Q: The target is a GNAT family N-acetyltransferase from Nocardioidaceae, with this sequence: MHAVRFAEEADLPLLAGIEDEGDQLVVDLIGPSGFEAPSTGQWRDAQPGFLLVAGRPPVGFAHVLEEDGSAHLEQLVVRPAEQRRGVGRELVEAACEEALRRGHSRLTLTTYRDVSFNRPWYERLGFTVVDQPTGVLARHVEAERKYAVHAARVAMARG

The starting design is a 92-residue minibinder: MTEEELKEYLEISDELIKEQEEYVKRIDKIDNEGGGDQEKADALMKELMKVVAVSMVAAFVIIENASPKELEKYKEKLYEVQVKVAEVYDDN

Folding the sequences together gives this model.
Amino acid sequence: MHAVRFAEEADLPLLAGIEDEGDQLVVDLIGPSGFEAPSTGQWRDAQPGFLLVAGRPPVGFAHVLEEDGSAHLEQLVVRPAEQRRGVGRELVEAACEEALRRGHSRLTLTTYRDVSFNRPWYERLGFTVVDQPTGVLARHVEAERKYAVHAARVAMARG
Amino acid sequence: MTEEELKEYLEISDELIKEQEEYVKRIDKIDNEGGGDQEKADALMKELMKVVAVSMVAAFVIIENASPKELEKYKEKLYEVQVKVAEVYDDN
């Protein structure tokens, strides 16, 4: 039902709200000081890489950053009400396909290792843990260590 | 953290894991009935995500405070339910 496509200008103002909706459950429990405000769709569109959305209007998005020959999934979000419909899987599959089309050998990401179902979910999608990240991926891991709520994160890759 | 406080968190987490398992079973039952009540499954999924969020908070505390022996057992139990949640989250 929700086709995956490249984001268009009209989609950009809607993306931060989708992200904020998903974060609200945890914010209610541990407070906003544990999370940064969502990045704007305009910021995402301006970065090297690509931005995929699902649906019209969008019910989810995947933002892939490109840096130094690397493709990194910076954010994947689906509205809570649209979960269980394969939207997240379709966005990830499309992101991996586009990264390969652009000449990348893999798509990387970071996610919670132990505190949520994120890791087994990405494992079902063909990602594996990268025990010793290097380069751009290592910089993402390091940048995230300064957030206490994100201390238990892991690097993963598919490709 | 005291040993008693950690025990309380572990007990709370065990209850939250069981609650997650129950939501997963109920969602799976609807999914396996073919054309089951999708609105009910969506409502159950919404409730499951609230339990997951509370379980995340407990997990942060336990992981920072438990002994290696307690952590090994706890993480294994937690991972088992996380696999089940992942199965119903996006693709049932």

A: Every structure and outcome here comes from computational prediction of the binding interface, not from measurement.

Q: Does Q82H in the binder raise, lower or preserve binding to the target?

A: It lowers predicted binding sharply. Gln82, on binder helix 3, hydrogen-bonds to the backbone of target Asp114 and Ser116 and rests against Ser116 and Phe117. With histidine, the binder cannot be placed reliably. The rigid ring probably cannot reproduce the reach and bonding geometry of the amide. The starting design remains the baseline.

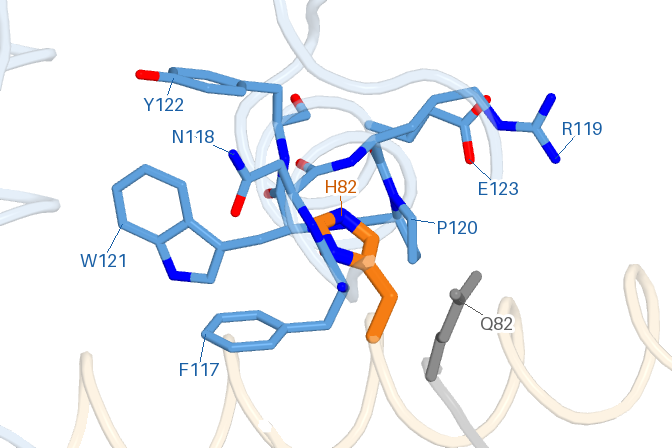
Q82H overlaid on the earlier pose, with the old side chain gray, the new one orange and target residues Phe117 through Glu123 blue. Dashes in these pictures mark polar contacts in a single prediction; the discussion ignores those that don't recur across predictions.

Q: How does I63K change binding?

A: It erodes predicted binding severely. Ile63, on binder helix 2, only grazes target Asp114 and Val115. Lysine finds no stable partner, and binder Phe60 loses its packing against Val115. A charge may be unwelcome beside this nonpolar patch.

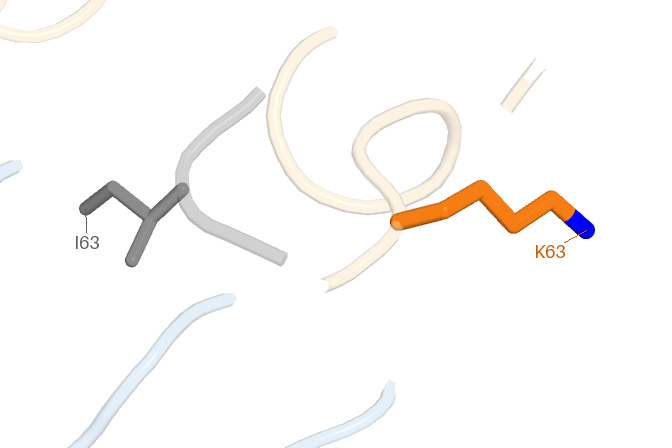
I63K, with the old binder overlaid on the new pose and no target residue near enough to draw.

Q: Does binding get worse or better with Y79Q?

A: Much worse, the prediction says. Tyr79, on binder helix 3, lies against target Arg119 and Pro120 and hydrogen-bonds to Glu123. Glutamine leaves the complex without a dependable arrangement, suggesting that a smaller polar group cannot replace the broad ring and its hydroxyl.

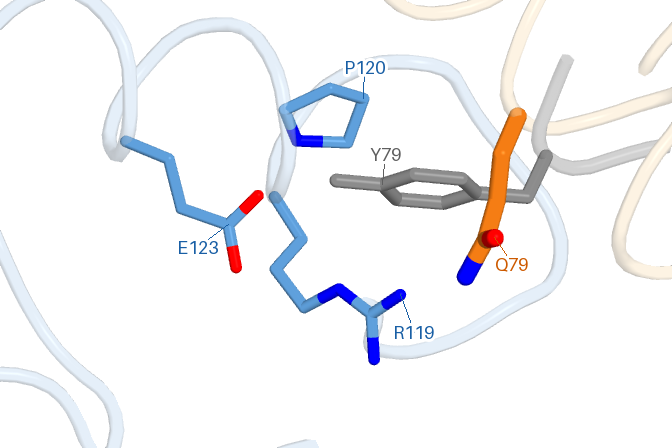
Y79Q overlaid on the earlier pose, with target Arg119, Pro120 and Glu123.

Q: Would V54K be a gain or a loss for binding?

A: A predicted gain. Position 54, on binder helix 2, touches target Leu29 as either valine or lysine. Lysine's long carbon chain can cover a leucine while its charge stays in water, though the unchanged contact does not explain the improvement. This design becomes the baseline.

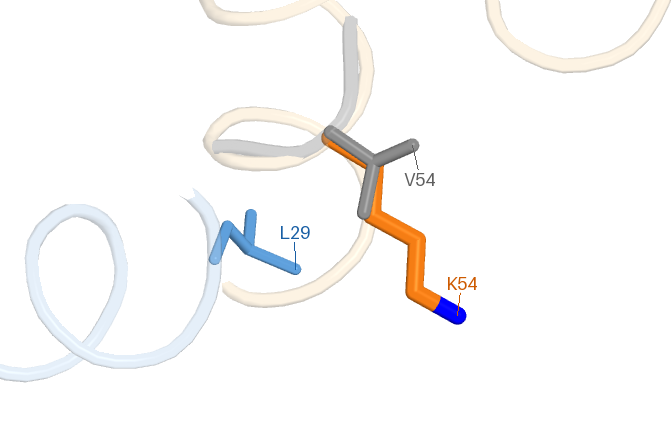
V54K beside target Leu29.

Q: Weaker or stronger: the binder with M45F?

A: Stronger, as modelled. Met45, on binder helix 2, rests against target Arg84, while phenylalanine reaches both Gln83 and Arg84. Its flat ring may cover this loop better, even though binder Tyr89 loses its hydrogen bond to Gln83. M45F joins V54K in the baseline.

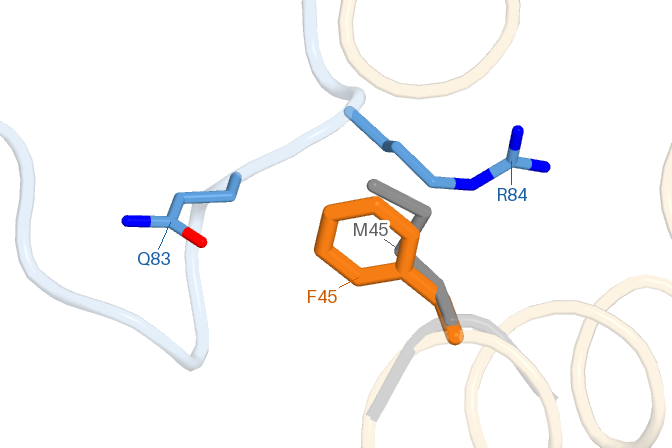
M45F beside target Gln83 and Arg84.

Q: Does E64D raise, lower or preserve binding?

A: It preserves predicted binding. Glu64, on binder helix 2, just brushes target His150. The shorter aspartate keeps the negative charge and sits more fully against that ring, but brings no clear benefit, so the baseline keeps Glu64.

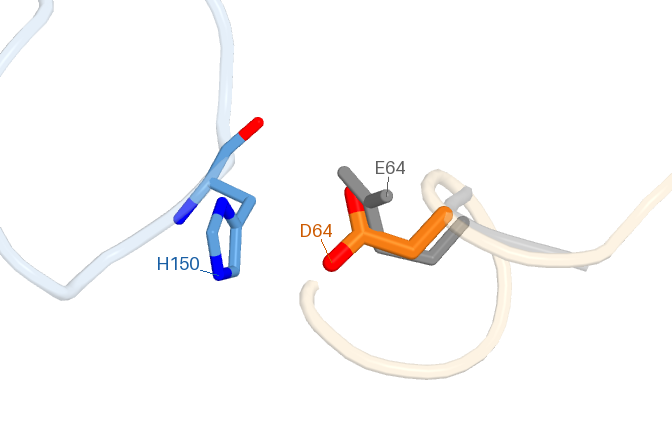
E64D beside target His150.

Q: Briefly, what does D91N do to binding?

A: It leaves computed binding as is. In the baseline, Asp91 in the binder's terminal loop makes only glancing contact with target Arg84, and asparagine does the same. The charge seems dispensable here, and the substitution is not kept.

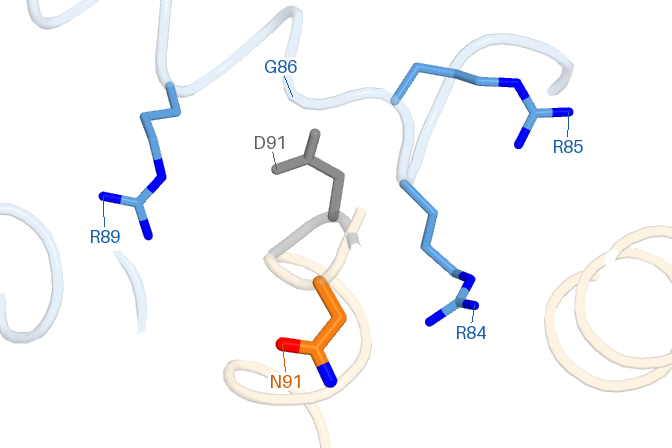
D91N with target Arg84, Arg85, Gly86 and Arg89.

Q: Can you tell me whether binding gets worse or better with V85I?

A: Most likely neither, going by the prediction. Valine and isoleucine at this site on binder helix 3 both lean on target Phe117. The extra carbon appears to fit without improving an existing hydrophobic contact, so Val85 stays.

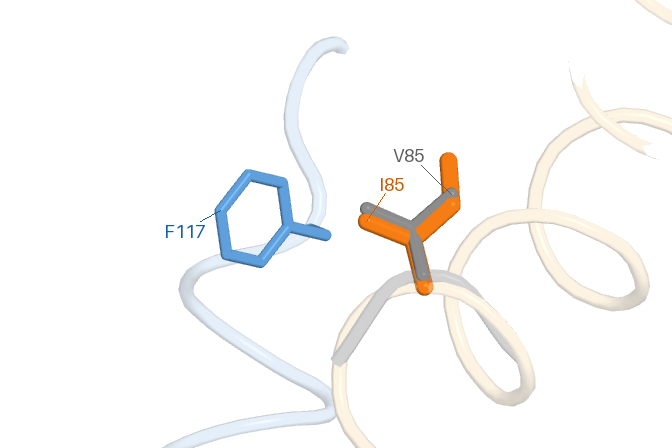
V85I beside target Phe117.

Q: Would E87R be a gain or a loss?

A: Neither one, as computed. Glu87, on binder helix 3, lies along target Arg124 and forms a salt bridge with it. Arginine keeps the packing but loses the bridge, while binder Asp91 now pairs with Arg124, which may offset the charge reversal. The baseline is unchanged.

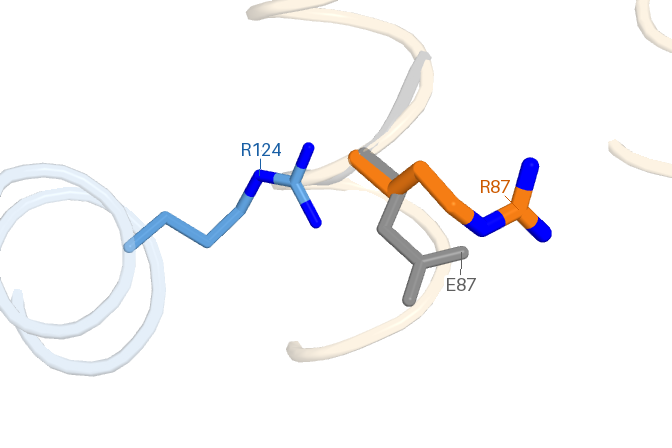
E87R beside target Arg124.

Q: Weaker or stronger with E64K?

A: Neither, in the prediction. Binder Glu64's light touch on target His150 gives way to a hydrogen bond from lysine to the backbone of target Val149. Glutamate, aspartate and lysine all fare alike, so the sign of the charge seems to matter little here. Glu64 remains.

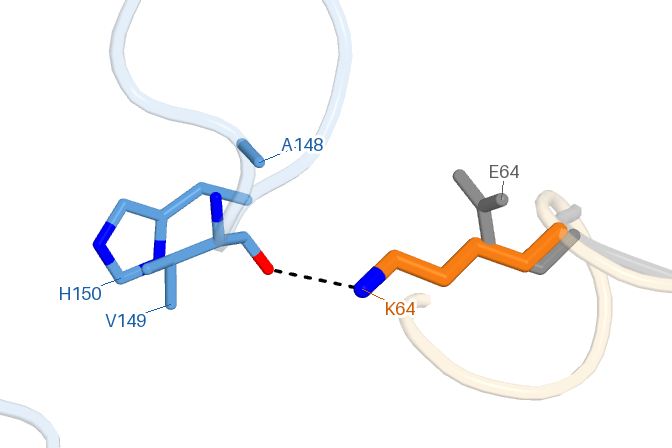
E64K with target Ala148, Val149 and His150.

Q: Does K75A raise, lower or preserve binding?

A: It lowers predicted binding. Lys75, on binder helix 3, sits against target Asp114 and forms a salt bridge with it, despite the nearby positive charge of target Arg113. Alanine holds no lasting contact. Elsewhere, binder Ala86, Tyr89 and Asp91 gain contacts with target Phe117, Arg84 and Arg124 respectively, but these apparently do not make up for the lysine, which stays.

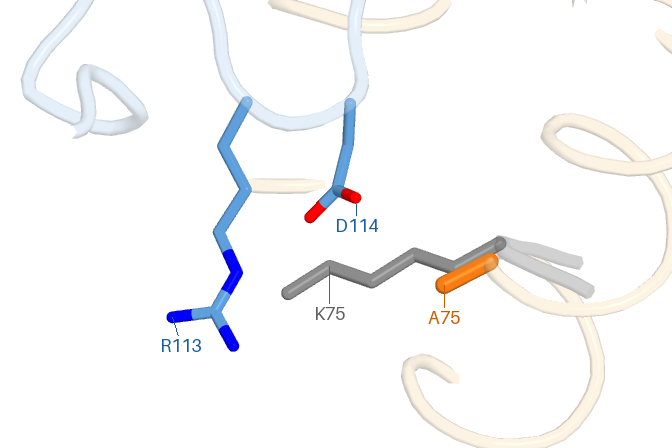
K75A with target Arg113 and Asp114.

Q: How does F60Y change binding?

A: It leaves modelled binding about where it is. Phe60, on binder helix 2, nestles against target Tyr112 and Val115, whereas tyrosine meets target His150 and Ala151. The ring seems to trade one surface for another of similar worth, and the baseline keeps phenylalanine.

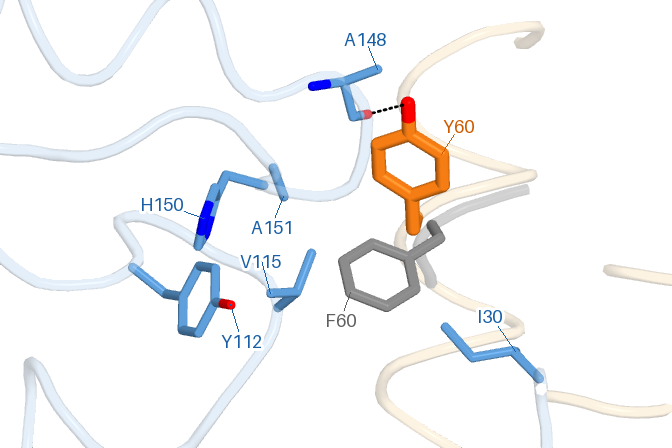
F60Y with target residues including Tyr112, Val115, His150 and Ala151.

Q: Is binding worse or better with L78H?

A: Worse, by prediction. Leu78, on binder helix 3, only skims target Asp114, and histidine has no consistent target contact. Binder Tyr79 loses its hydrogen bond to target Glu123, although binder Met56 and Ala86 gain packing on target Ser116 and Phe117 respectively. Leucine may help seat the helix in a way the polar ring cannot. It stays in the baseline.

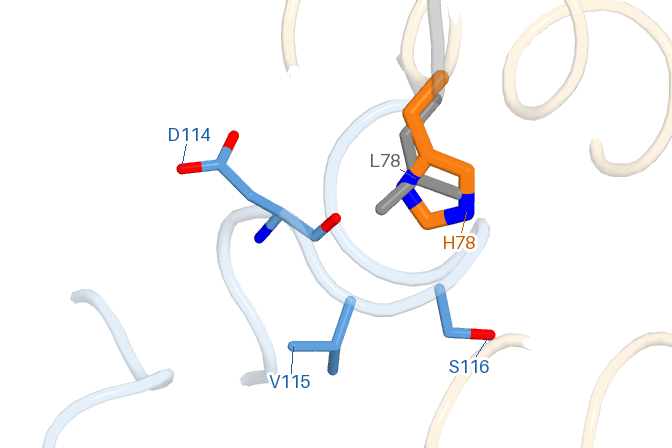
L78H with target Asp114, Val115 and Ser116.

Q: Is I63F a gain or a loss?

A: Neither is predicted. Phenylalanine presses against target Asp114 and Val115, which binder Ile63 hardly reaches, but binder Lys75 loses its packing and salt bridge with Asp114. These effects may cancel, and Ile63 is retained. Together with I63K, this suggests that the position accepts nonpolar bulk far more readily than a positive charge.

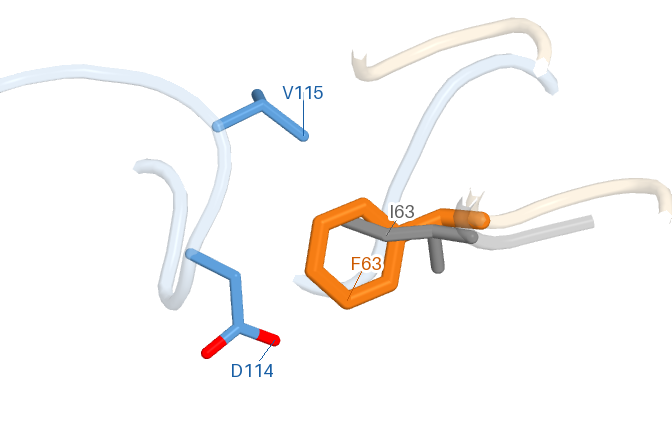
I63F with target Asp114 and Val115.

Q: Weaker or stronger: the design with D31N?

A: Neither, as modelled. Asp31, on binder helix 1, forms a salt bridge with target Arg84 that dwindles to a faint contact with asparagine. Arg84 also loses its hydrogen bond to the backbone of binder Val88 but gains one with binder Gln38, so a change of partners may cushion the loss. The baseline keeps Asp31.

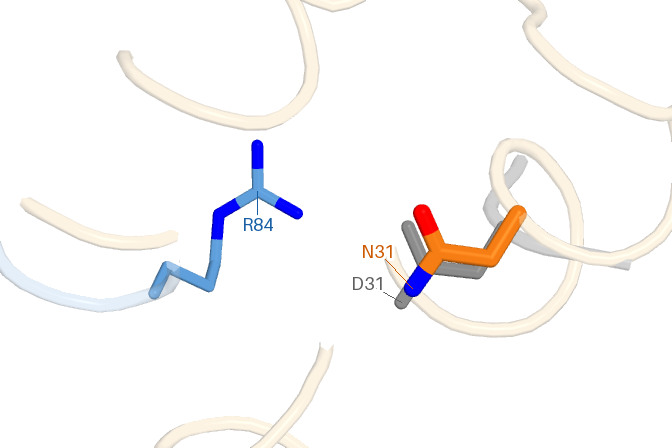
D31N beside target Arg84.

Q: Does E87Q raise, lower or preserve binding?

A: It is expected to preserve it. Glutamine gives up binder Glu87's salt bridge with target Arg124 but still lies along that side chain. As with E87R, the bridge looks optional when a long side chain maintains the packing. The substitution is not carried forward.

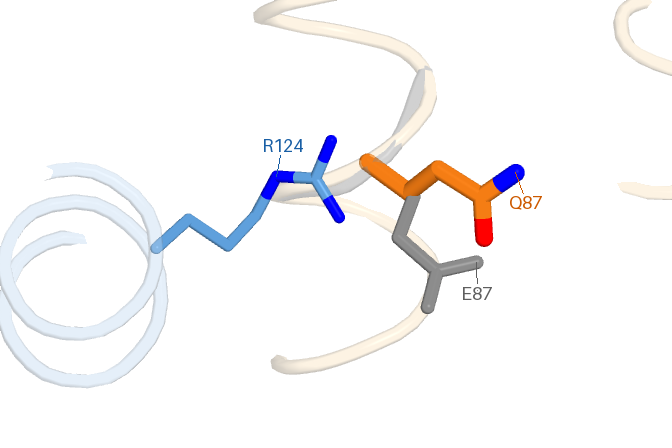
E87Q beside target Arg124.

Q: In short, what does A53E do to binding?

A: It erodes computed binding. Ala53, on binder helix 2, tucks against target Leu25. Glutamate touches both Leu25 and Leu29, but binder Lys54 loses contact with Leu29 and binder Val57 with target Ile30. A larger, charged side chain probably crowds its neighbours off this hydrophobic surface. Ala53 stays.

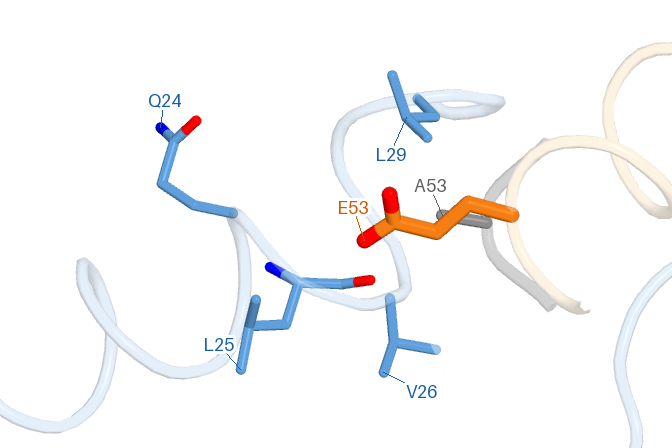
A53E with target Gln24, Leu25, Val26 and Leu29.

Q: Does binding get worse or better with Q82L?

A: Far worse, according to the prediction. In the baseline, binder Gln82 hydrogen-bonds to the backbone of target Asp114 and fits against Ser116 and Phe117. With leucine, no trustworthy binding arrangement emerges. Leucine's side chain cannot hydrogen-bond, and histidine, which can, also fares badly, so the site probably needs both glutamine's polarity and its shape.

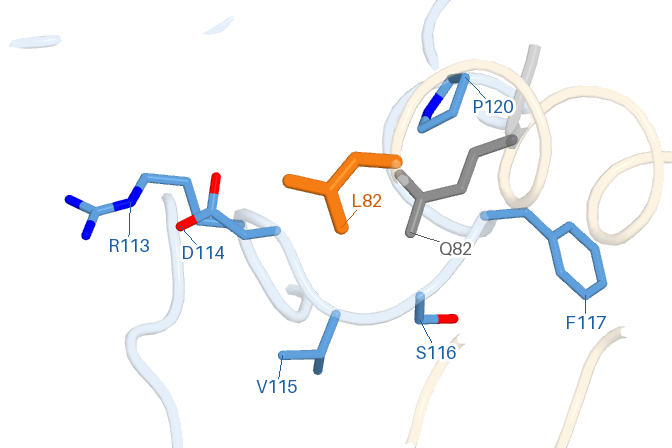
Q82L overlaid on the earlier pose, with target Arg113 through Phe117 and Pro120.

Q: Which design is best overall?

A: The one carrying V54K and M45F, which has a confidently modelled interface and is predicted to bind better than the starting design: MTEEELKEYLEISDELIKEQEEYVKRIDKIDNEGGGDQEKADALFKELMKVVAKSMVAAFVIIENASPKELEKYKEKLYEVQVKVAEVYDDN

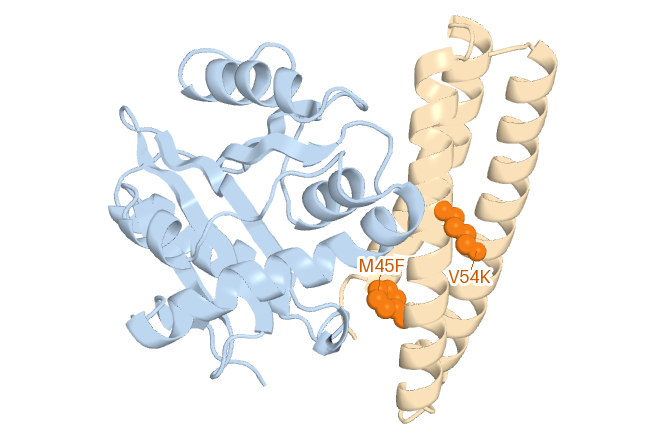
The whole final complex, with the target pale blue, the binder pale orange and the substituted side chains Phe45 and Lys54 as orange spheres.

Q: What does this target want from a binder?

A: The predictions favor a binder whose helices 2 and 3 grip the target stretch from Tyr112 to Arg124. On helix 3, they favor glutamine at 82 to bond with the target backbone, tyrosine at 79 to cover target Arg119 and Pro120 and reach Glu123, and lysine at 75 facing target Asp114. Binder Met49, Val52, Val85 and Tyr89 surround target Phe117, while binder Met56, Ala59 and Phe60 cover target Val115. Of these, only 60 and 85 are varied, and each accepts a similar side chain.

The predicted gains lie on helix 2, with an aromatic ring at 45 against target Gln83 and Arg84, and lysine at 54 against target Leu29. The predictions also favor a small residue at binder position 53 and nonpolar ones at 63 and 78, even though Ile63 and Leu78 scarcely meet the target. Binder positions 31, 64, 87 and 91 tolerate the charge changes tried, without benefit.

The substitutions to avoid, on these predictions, are above all histidine or leucine at 82, glutamine at 79 and lysine at 63, followed by alanine at 75, histidine at 78 and glutamate at 53.